Minibinder variants against bacterio-opsin activator

Target, bacterio-opsin activator: MRYVRTVIIPREGGLHPVDETLAAEPNVTRELLHNISLLDDDTAITLFQLSGDVERIREIASESPEILEYQISEGEDHVTIYAHFVPNDTVVDLLSLFREYELILDMPLEYTADGGLRAHIVGEEDVIREVIPKVPDGLGLNLEQISDYVPEEERLFSMLTPRQQETLQAALEVGYYRVPREATHQDIADHLDRSDGTVGEHLRKIEAKVMAAIAP

Starting binder: HESEEEAERKLAEMERVARRIKEIAQARGLPTLTDEQFREIKKEAAEQLGLEDANIDQVKLIYYLLYPQ

In silico complex, binder last:
Amino acid sequence: MRYVRTVIIPREGGLHPVDETLAAEPNVTRELLHNISLLDDDTAITLFQLSGDVERIREIASESPEILEYQISEGEDHVTIYAHFVPNDTVVDLLSLFREYELILDMPLEYTADGGLRAHIVGEEDVIREVIPKVPDGLGLNLEQISDYVPEEERLFSMLTPRQQETLQAALEVGYYRVPREATHQDIADHLDRSDGTVGEHLRKIEAKVMAAIAP
Amino acid sequence: HESEEEAERKLAEMERVARRIKEIAQARGLPTLTDEQFREIKKEAAEQLGLEDANIDQVKLIYYLLYPQ
């Protein structure tokens, strides 16, 4: 199984009828796409999350002829919209790929600051290769990552080199990351049979990788 | 929708371009490519093979499937 993370950028329109209009609103932020699915009658349903001016959001939804039905739920920090809608050809073609091929679109998808939608795709390499030429022309793709599929907690650890992994495990075992700290760089170095200076350098690199990966 | 036959032809052509990109990059001592380098070398590869210059996003996906970093 392979994992692909890519930002999807519709060249015209969006993934649902009001997507572009919401993207243009200064007081509305699109956050997550929780689900999008084709129905048997070639209409679609979506559940998506945004924040901001709820009255403006309601106006935009009510004015779209392609939205057949909608419901708005206001939470403490966000608004969730259920919509039943008439999809454009690009959306039909895209969703049909996930119906026809053994590919998983791992929800939720994240809206990016640059107006795209970050997709998480899982499948066998041969299937992914076969699908690439079939991606609708109406979609731009900004590839972020291709790797073997692993659980998320293993993914963070696998970002480290084997030597960095050994150093981190040793640091945890000797209590270097406990509060209060129970070990020094020297204790880690002794555990690994390495020099103190080498351990310090490796920990700095480990911390840089992990902090960059977990910060929003 | 495109036919299966056309999709298979496009895939084969993109794979040929991707392999040629790797050959050119190796010959120039470029173990990694910037986005600008990729675009320029892709154009060169397509010209050398006598092929249309295919969608850059799709060729890039094929390339990194073939040659993981």
């Amino acid at each position: 199984m392979r994992y692909v993370r890519t930002v999807i950028i519709p060249r015209e329109g969006g993934l649902h009828p009001v997507d572009e209009t919401l993207a243009a609103e200064p007081n509305v932020t699109r956050e997550l796409l929780h689900n999008i699915s084709l129905l048997d009658d070639d209409t679609a349903i979506t559940l998506f999350q945004l924040s901001g001016d709820v009255e403006r959001i309601r106006e935009i939804a009510s004015e779209s002829p392609e939205i057949l039905e909608y419901q708005i739920s206001e939470g403490e920090d966000h608004v969730t919209i259920y919509a039943h809608f008439v999809p454009n050809d690009t959306v039909v073609d895209l969703l049909s790929l996930f119906r026809e091929y053994e590919l998983i679109l791992d929800m939720p998808l994240e809206y990016t600051a640059d107006g795209g939608l970050r997709a998480h795709i899982v499948g066998e390499e041969d299937v992914i290769r076969e699908v690439i030429p079939k991606v609708p022309d109406g979609l731009g793709l900004n590839l972020e990552q291709i790797s073997d599929y692993v659980p998320e907690e293993e993914r963070l650890f696998s970002m480290l080199t084997p030597r960095q992994q050994e150093t981190l495990q040793a640091a945890l075992e000797v209590g270097y990351y406990r509060v209060p700290r129970e070990a020094t760089h020297q204790d880690i170095a002794d555990h690994l049979d390495r020099s103190d200076g080498t351990v310090g350098e490796h920990l700095r690199k480990i911390e840089a990788k992990v902090m960059a990966a977990i910060a929003p | 929708h495109e036919s299966e036959e056309e999709a298979e032809r496009k895939l084969a052509e993109m794979e040929r371009v991707a392999r040629r990109i790797k050959e050119i990059a190796q010959a120039r001592g470029l173990p990694t490519l910037t986005d600008e380098q990729f675009r320029e070398i892709k154009k060169e590869a397509a010209e050398q093979l006598g092929l249309e210059d295919a969608n850059i996003d799709q060729v890039k996906l094929i390339y990194y499937l073939l040659y993981p970093q």

Every structure here was predicted, and every binding outcome was inferred from those predictions rather than measured.

1. Lys10Leu + Glu15Lys. In the starting binder's first helix, Lys10 rested against target Pro133, and Glu15 formed a salt bridge with target Arg129. Under these mutations, predicted affinity fell sharply, and the starting design remained the incumbent. Leu10 kept the proline contact, but Lys15 put a positive charge beside Arg129. Binder Leu11 also lost Pro133, while binder Ile62 reached Arg129. Turning attraction into repulsion was the likeliest cause.

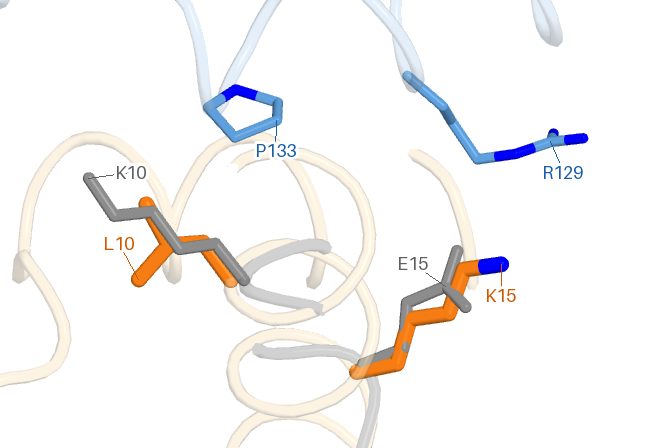
Lys10Leu + Glu15Lys, with old side chains in gray, new ones in orange, and target Arg129 and Pro133 in blue. Dashes in these pictures mark polar contacts in a single prediction; the text goes by what most predictions agree on, which may be fewer bonds.

2. His1Ser + Ala7Tyr. His1, at the binder's tip, grazed target Asp93, and Ala7 in helix 1 lay against target Lys134. With both mutations in place, the target was predicted to be engaged better, and this variant became the incumbent. Ser1 made no lasting contact, whereas Tyr7 covered target Pro133 as well as Lys134. The ring may have buried more surface, though its effect was not isolated.

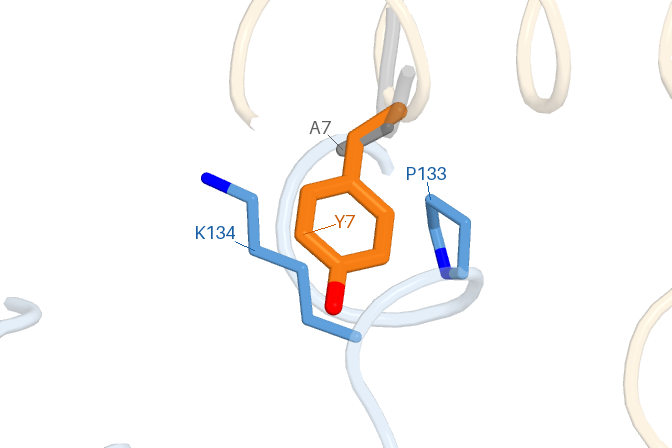
Ala7Tyr beside target Pro133 and Lys134.

3. Glu47Lys + Gln58Lys. Glu47 in helix 2 had no regular target partner; Gln58 in helix 3 touched target Ile132 and hydrogen-bonded to its backbone. This binder was a stronger predicted hit than the incumbent and replaced it. Lys58 lay along target Ile132 and Val135, hydrogen-bonded to the target backbone at Pro133 and Val135, and formed a salt bridge with target Asp137. Lys47 stayed off the interface, and binder Leu65 lost contact with target Glu125. Lysine's nonpolar stem and charged tip plausibly suited position 58, although a contribution from Lys47 could not be excluded.

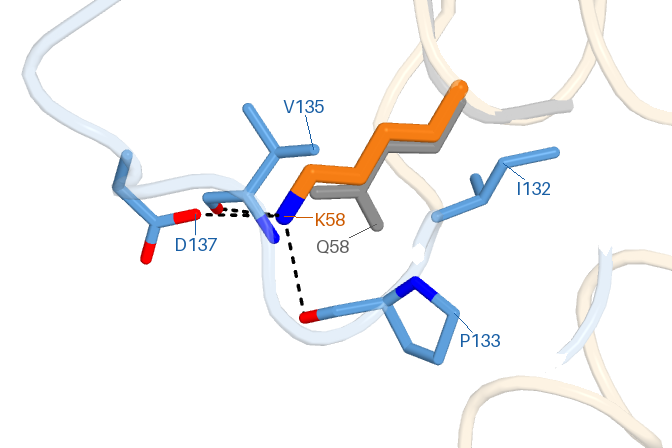
Gln58Lys with target Ile132, Pro133, Val135 and Asp137.

4. Glu15Gln + Ile62Phe. Glu15 paired with target Arg129, and Ile62 in helix 3 sat against target Ile132. Under this pair, computed affinity moved downward, so the incumbent stayed. Neutral Gln15 lost the salt bridge, while Phe62 touched both Arg129 and Ile132. Despite new contacts elsewhere, binder Leu11 lost Arg129 and binder Glu4 lost its bridge to target Lys134. The missing charge pairs, or a shift around the bulky ring, may have been responsible.

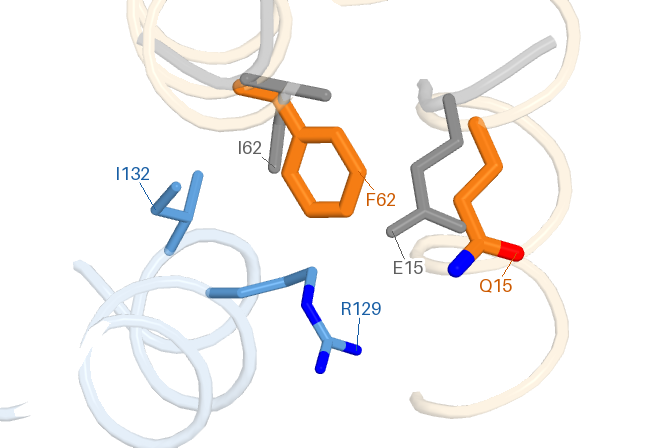
Glu15Gln + Ile62Phe near target Arg129 and Ile132.

5. Tyr7Gln + Met14Val + Lys58Ile. Tyr7 covered target Pro133 and Lys134, Met14 met Pro133, and Lys58 held the target backbone and Asp137. With these mutations in place, modelled engagement was far worse than the incumbent's, and none was kept. Gln7 only brushed Lys134, Val14 no longer reached the target, and Ile58 retained just target Ile132. The salt bridge from binder Glu4 also vanished. Uncovering the proline and removing lysine's polar bonds probably both mattered.

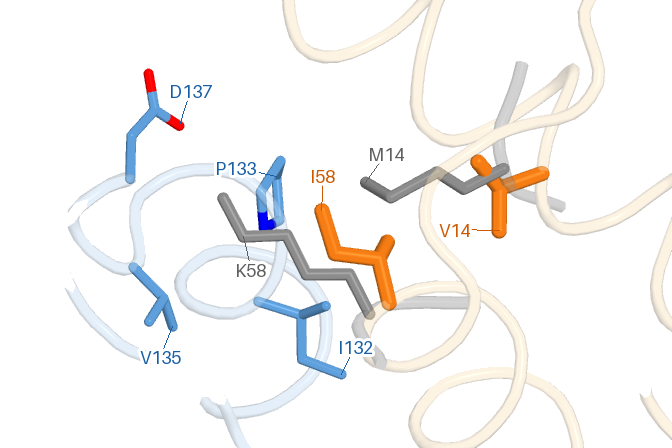
Met14Val + Lys58Ile with target Ile132, Pro133, Val135 and Asp137.

6. Glu2Ile + Tyr7Ala + Leu66Met. Neither Glu2 in the opening loop nor Leu66 in helix 3 consistently met the target; Tyr7 lay over target Pro133 and Lys134. The resulting binder was a stronger predicted hit and became the incumbent. Ala7 touched both of tyrosine's partners, Ile2 skimmed Pro133, and Met66 found no partner. These contacts did not explain the gain, but suggested that the ring at position 7 was dispensable.

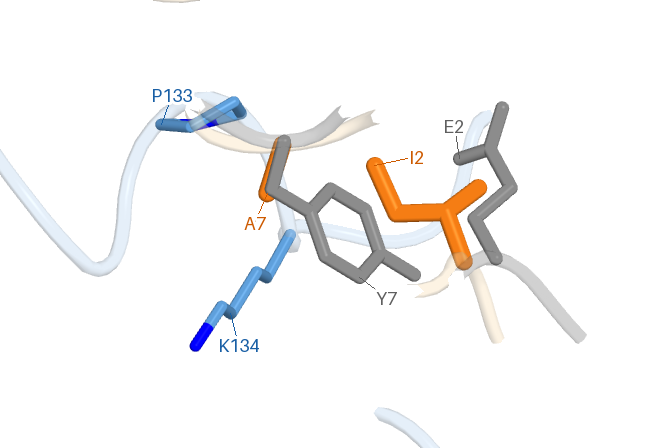
Glu2Ile + Tyr7Ala beside target Pro133 and Lys134.

7. Ala7Ser + Tyr64Lys + Leu65His. Ala7 touched target Pro133 and Lys134; in helix 3, Tyr64 met target Leu143, and Leu65 nestled among target Ile128, Arg129 and Ile146. Under these mutations, expected affinity dropped steeply, and the incumbent stood. Ser7 lost Pro133, and Lys64 lay against Leu143 and Ile146. His65 kept both isoleucines and hydrogen-bonded to target Arg2 and the target backbone at Glu125, but lost Arg129. The new bonds apparently could not repay the cost of placing polar groups against a hydrophobic patch.

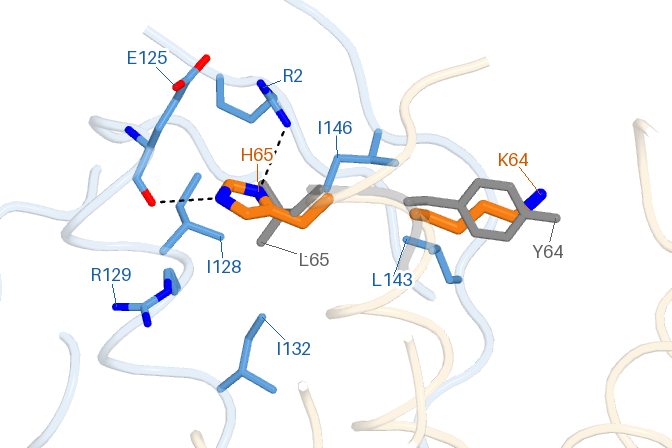
Tyr64Lys + Leu65His among target Arg2, Glu125, Ile128, Arg129, Leu143 and Ile146.

8. Leu61Arg + Ile62Leu. Both original helix 3 residues pressed against target Ile132, and Leu61 also reached target Leu143. With this pair in place, predicted engagement was far poorer than the incumbent's, and the variant was dropped. No reliable bound arrangement emerged, so new contacts could not be assigned. Forcing arginine's charge onto a nonpolar surface seemed a likelier cause than the conservative change at 62.

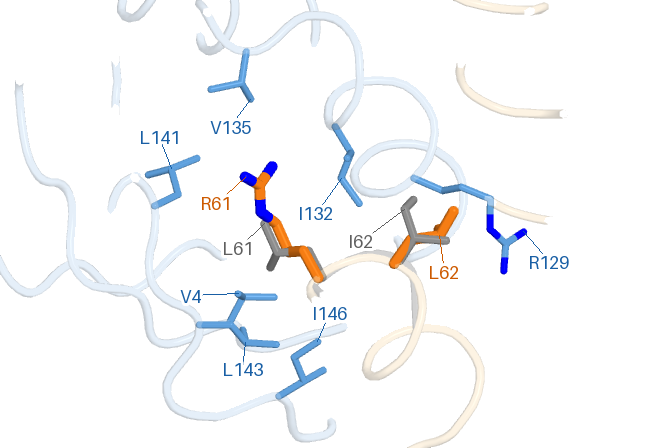
Leu61Arg + Ile62Leu with target Val4, Ile132, Leu141 and Leu143.

9. Glu4Arg + Lys58Ser + Leu65Ala. Glu4 in helix 1 bridged to target Lys134 while sitting near like-charged target Glu130. Lys58 paired with target Asp137, and Leu65 touched target Ile128, Arg129 and Ile146. This binder was a much weaker predicted hit than the incumbent and was discarded. Its placement was too uncertain to interpret. A charge reversal and two shortened side chains presumably removed several anchors at once.

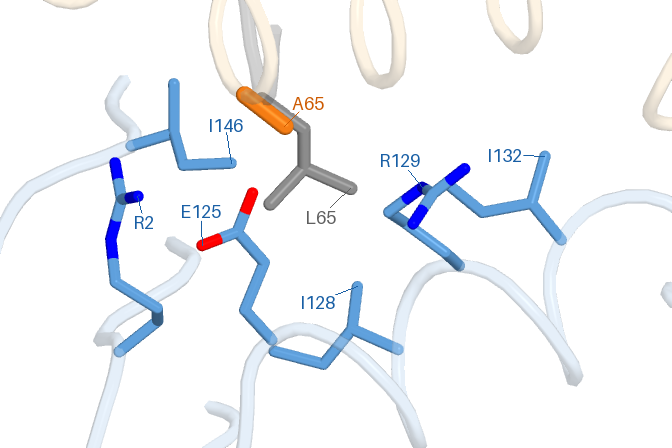
Leu65Ala with target Ile128, Arg129, Ile132 and Ile146.

10. Ala54Val + Leu61Ile. Ala54 occupied a loop outside the interface, and Leu61 contacted target Ile132 and Leu143. Under these mutations, computed affinity hardly moved, and the incumbent was retained. Val54 stayed uninvolved and Ile61 kept both partners; binder Ile2 gained target Lys134, while binder Leu65 lost target Arg129. Position 61 appeared to tolerate another hydrophobic residue of the same size.

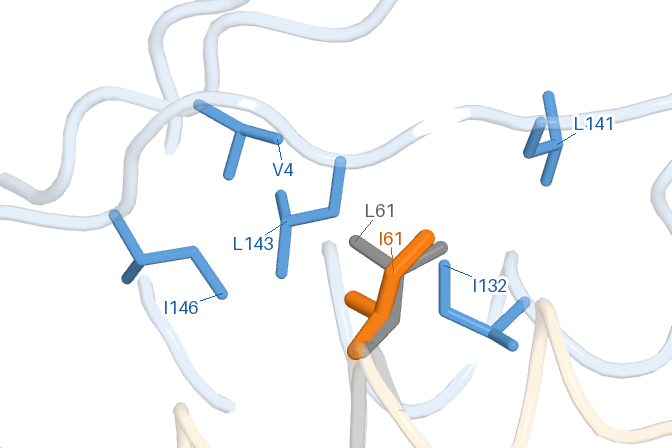
Leu61Ile among target Val4, Ile132, Leu141, Leu143 and Ile146.

11. Arg16Ala + Asp53Gly. Neither Arg16 in helix 1 nor loop residue Asp53 had a persistent target contact. With both replaced, the target was predicted to be engaged about as well as by the incumbent, which stayed. The new residues likewise found no partners, probably explaining the neutral result.

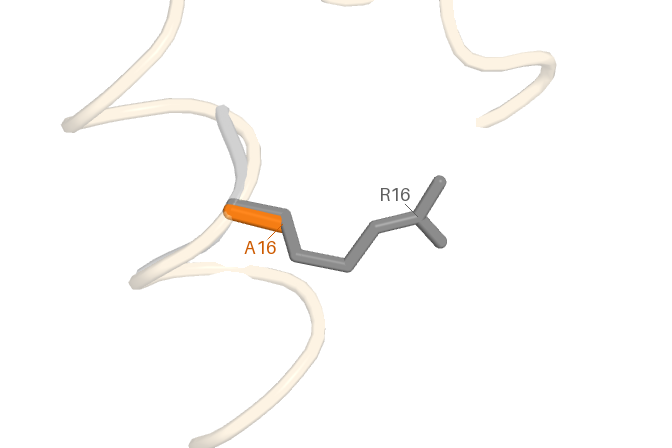
Arg16Ala, with no target residue near enough to draw.

12. Leu11Phe + Ile62Phe + Pro68Asn. Leu11 in helix 1 touched target Arg129 and Pro133, Ile62 met target Ile132, and Pro68 in the tail grazed target Arg2. This binder was a weaker predicted hit than the incumbent and was not kept. Phe11 added target Glu130, Phe62 added Arg129, and Asn68 made a backbone hydrogen bond to Arg2. Two rings may have crowded Arg129. Phe62 had also accompanied the decline in variant 4, but was never tested alone.

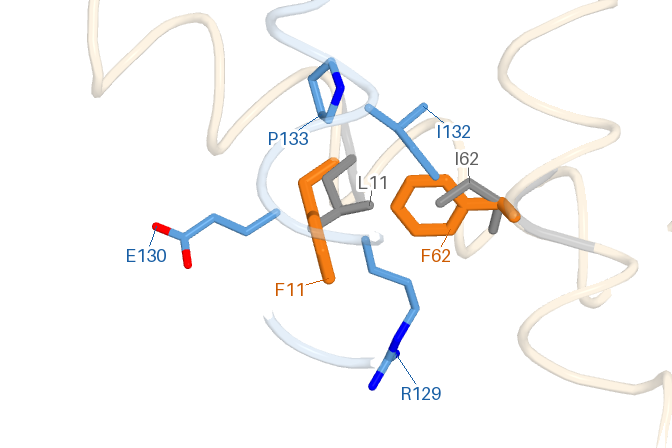
Leu11Phe + Ile62Phe around target Arg129, Glu130, Ile132 and Pro133.

13. Glu15Met + Leu65Tyr. Glu15 bridged to target Arg129, which Leu65 also touched along with target Ile128 and Ile146. Under these mutations, modelled affinity fell a long way, leaving the incumbent in place. Met15 made no stable contact. Tyr65 kept Ile146 but exchanged Ile128 and Arg129 for target Arg2 and Glu125, hydrogen-bonding to the latter's backbone. The lost salt bridge and an ill-fitting ring were both plausible causes.

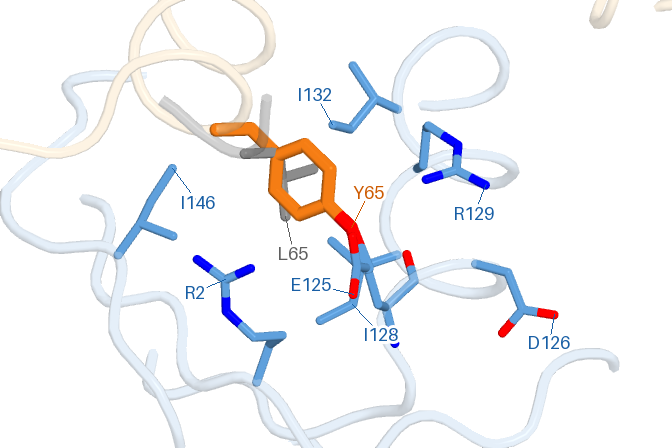
Leu65Tyr with target Arg2, Glu125, Ile128, Arg129 and Ile146.

14. Ile2Ala + Glu15Asp. Ile2 lightly touched target Pro133, and Glu15 paired with target Arg129. With these mutations in place, predicted engagement roughly matched that of the incumbent, which was kept. Ala2 left the interface, while Asp15 preserved the salt bridge. Binder Met14 gained target Ile132, and binder Leu65 lost target Ile128 and Arg129. Charge seemed to matter more than length at position 15.

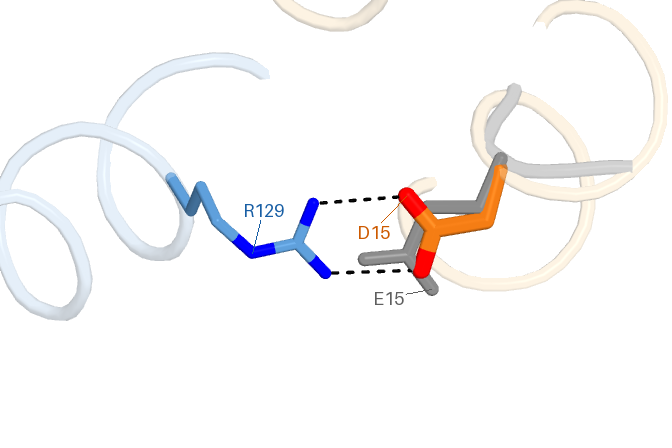
Glu15Asp beside target Arg129.

15. Leu11His + Lys58Glu. Leu11 rested on target Arg129 and Pro133, and Lys58 bonded to the target backbone and Asp137. This binder was a far weaker predicted hit than the incumbent and was set aside. His11 kept leucine's partners, and binder Lys10 gained contacts with Pro133, but Glu58 touched only target Ile132. Glutamate's inability to donate hydrogen bonds to backbone carbonyls or pair with aspartate probably contributed, as may histidine's polarity.

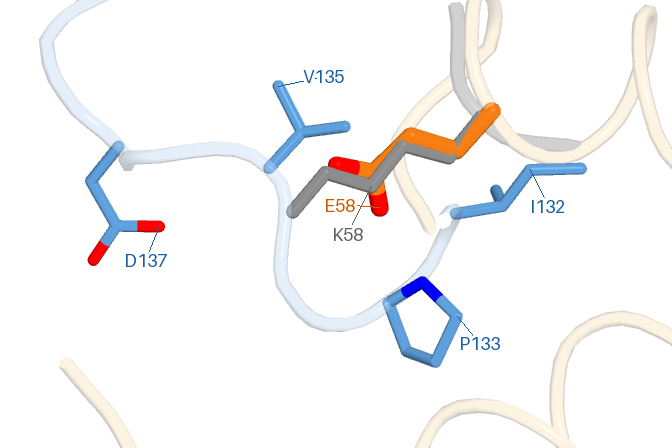
Lys58Glu with target Ile132, Pro133, Val135 and Asp137.

The best design overall was variant 6, carrying His1Ser + Glu2Ile + Glu47Lys + Gln58Lys + Leu66Met. It was predicted to bind far better than the start, with a confidently modelled interface.

Final binder: SISEEEAERKLAEMERVARRIKEIAQARGLPTLTDEQFREIKKEAAKQLGLEDANIDKVKLIYYLMYPQ

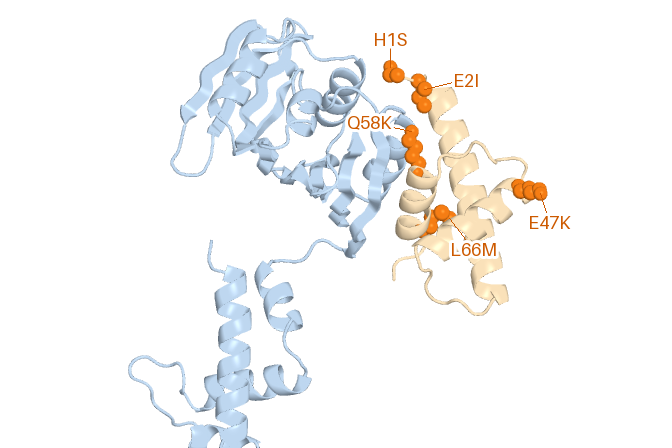
The final complex, with the target pale blue, the binder pale orange, and side chains that differ from the start as orange spheres.

The predictions favored a hydrophobic face on binder helix 3: medium-sized aliphatic residues at 61, 62 and 65, with Tyr64 alongside, covering target Ile128, Ile132, Leu143 and Ile146. Nearby, they favored lysine at 58 for the target backbone and Asp137, while binder Asp57, never varied, hydrogen-bonded to the backbone of target Leu141. On helix 1, they favored an acid at 15 for target Arg129, and retained Glu4 for target Lys134 and Ala7, Leu11 and Met14 around target Pro133. Although mutations always came in groups, the predictions argued against charged or polar residues on the hydrophobic face, rings at 62 or 65, shortening Leu65, and giving up the negative charge at 15 or the positive charge at 58.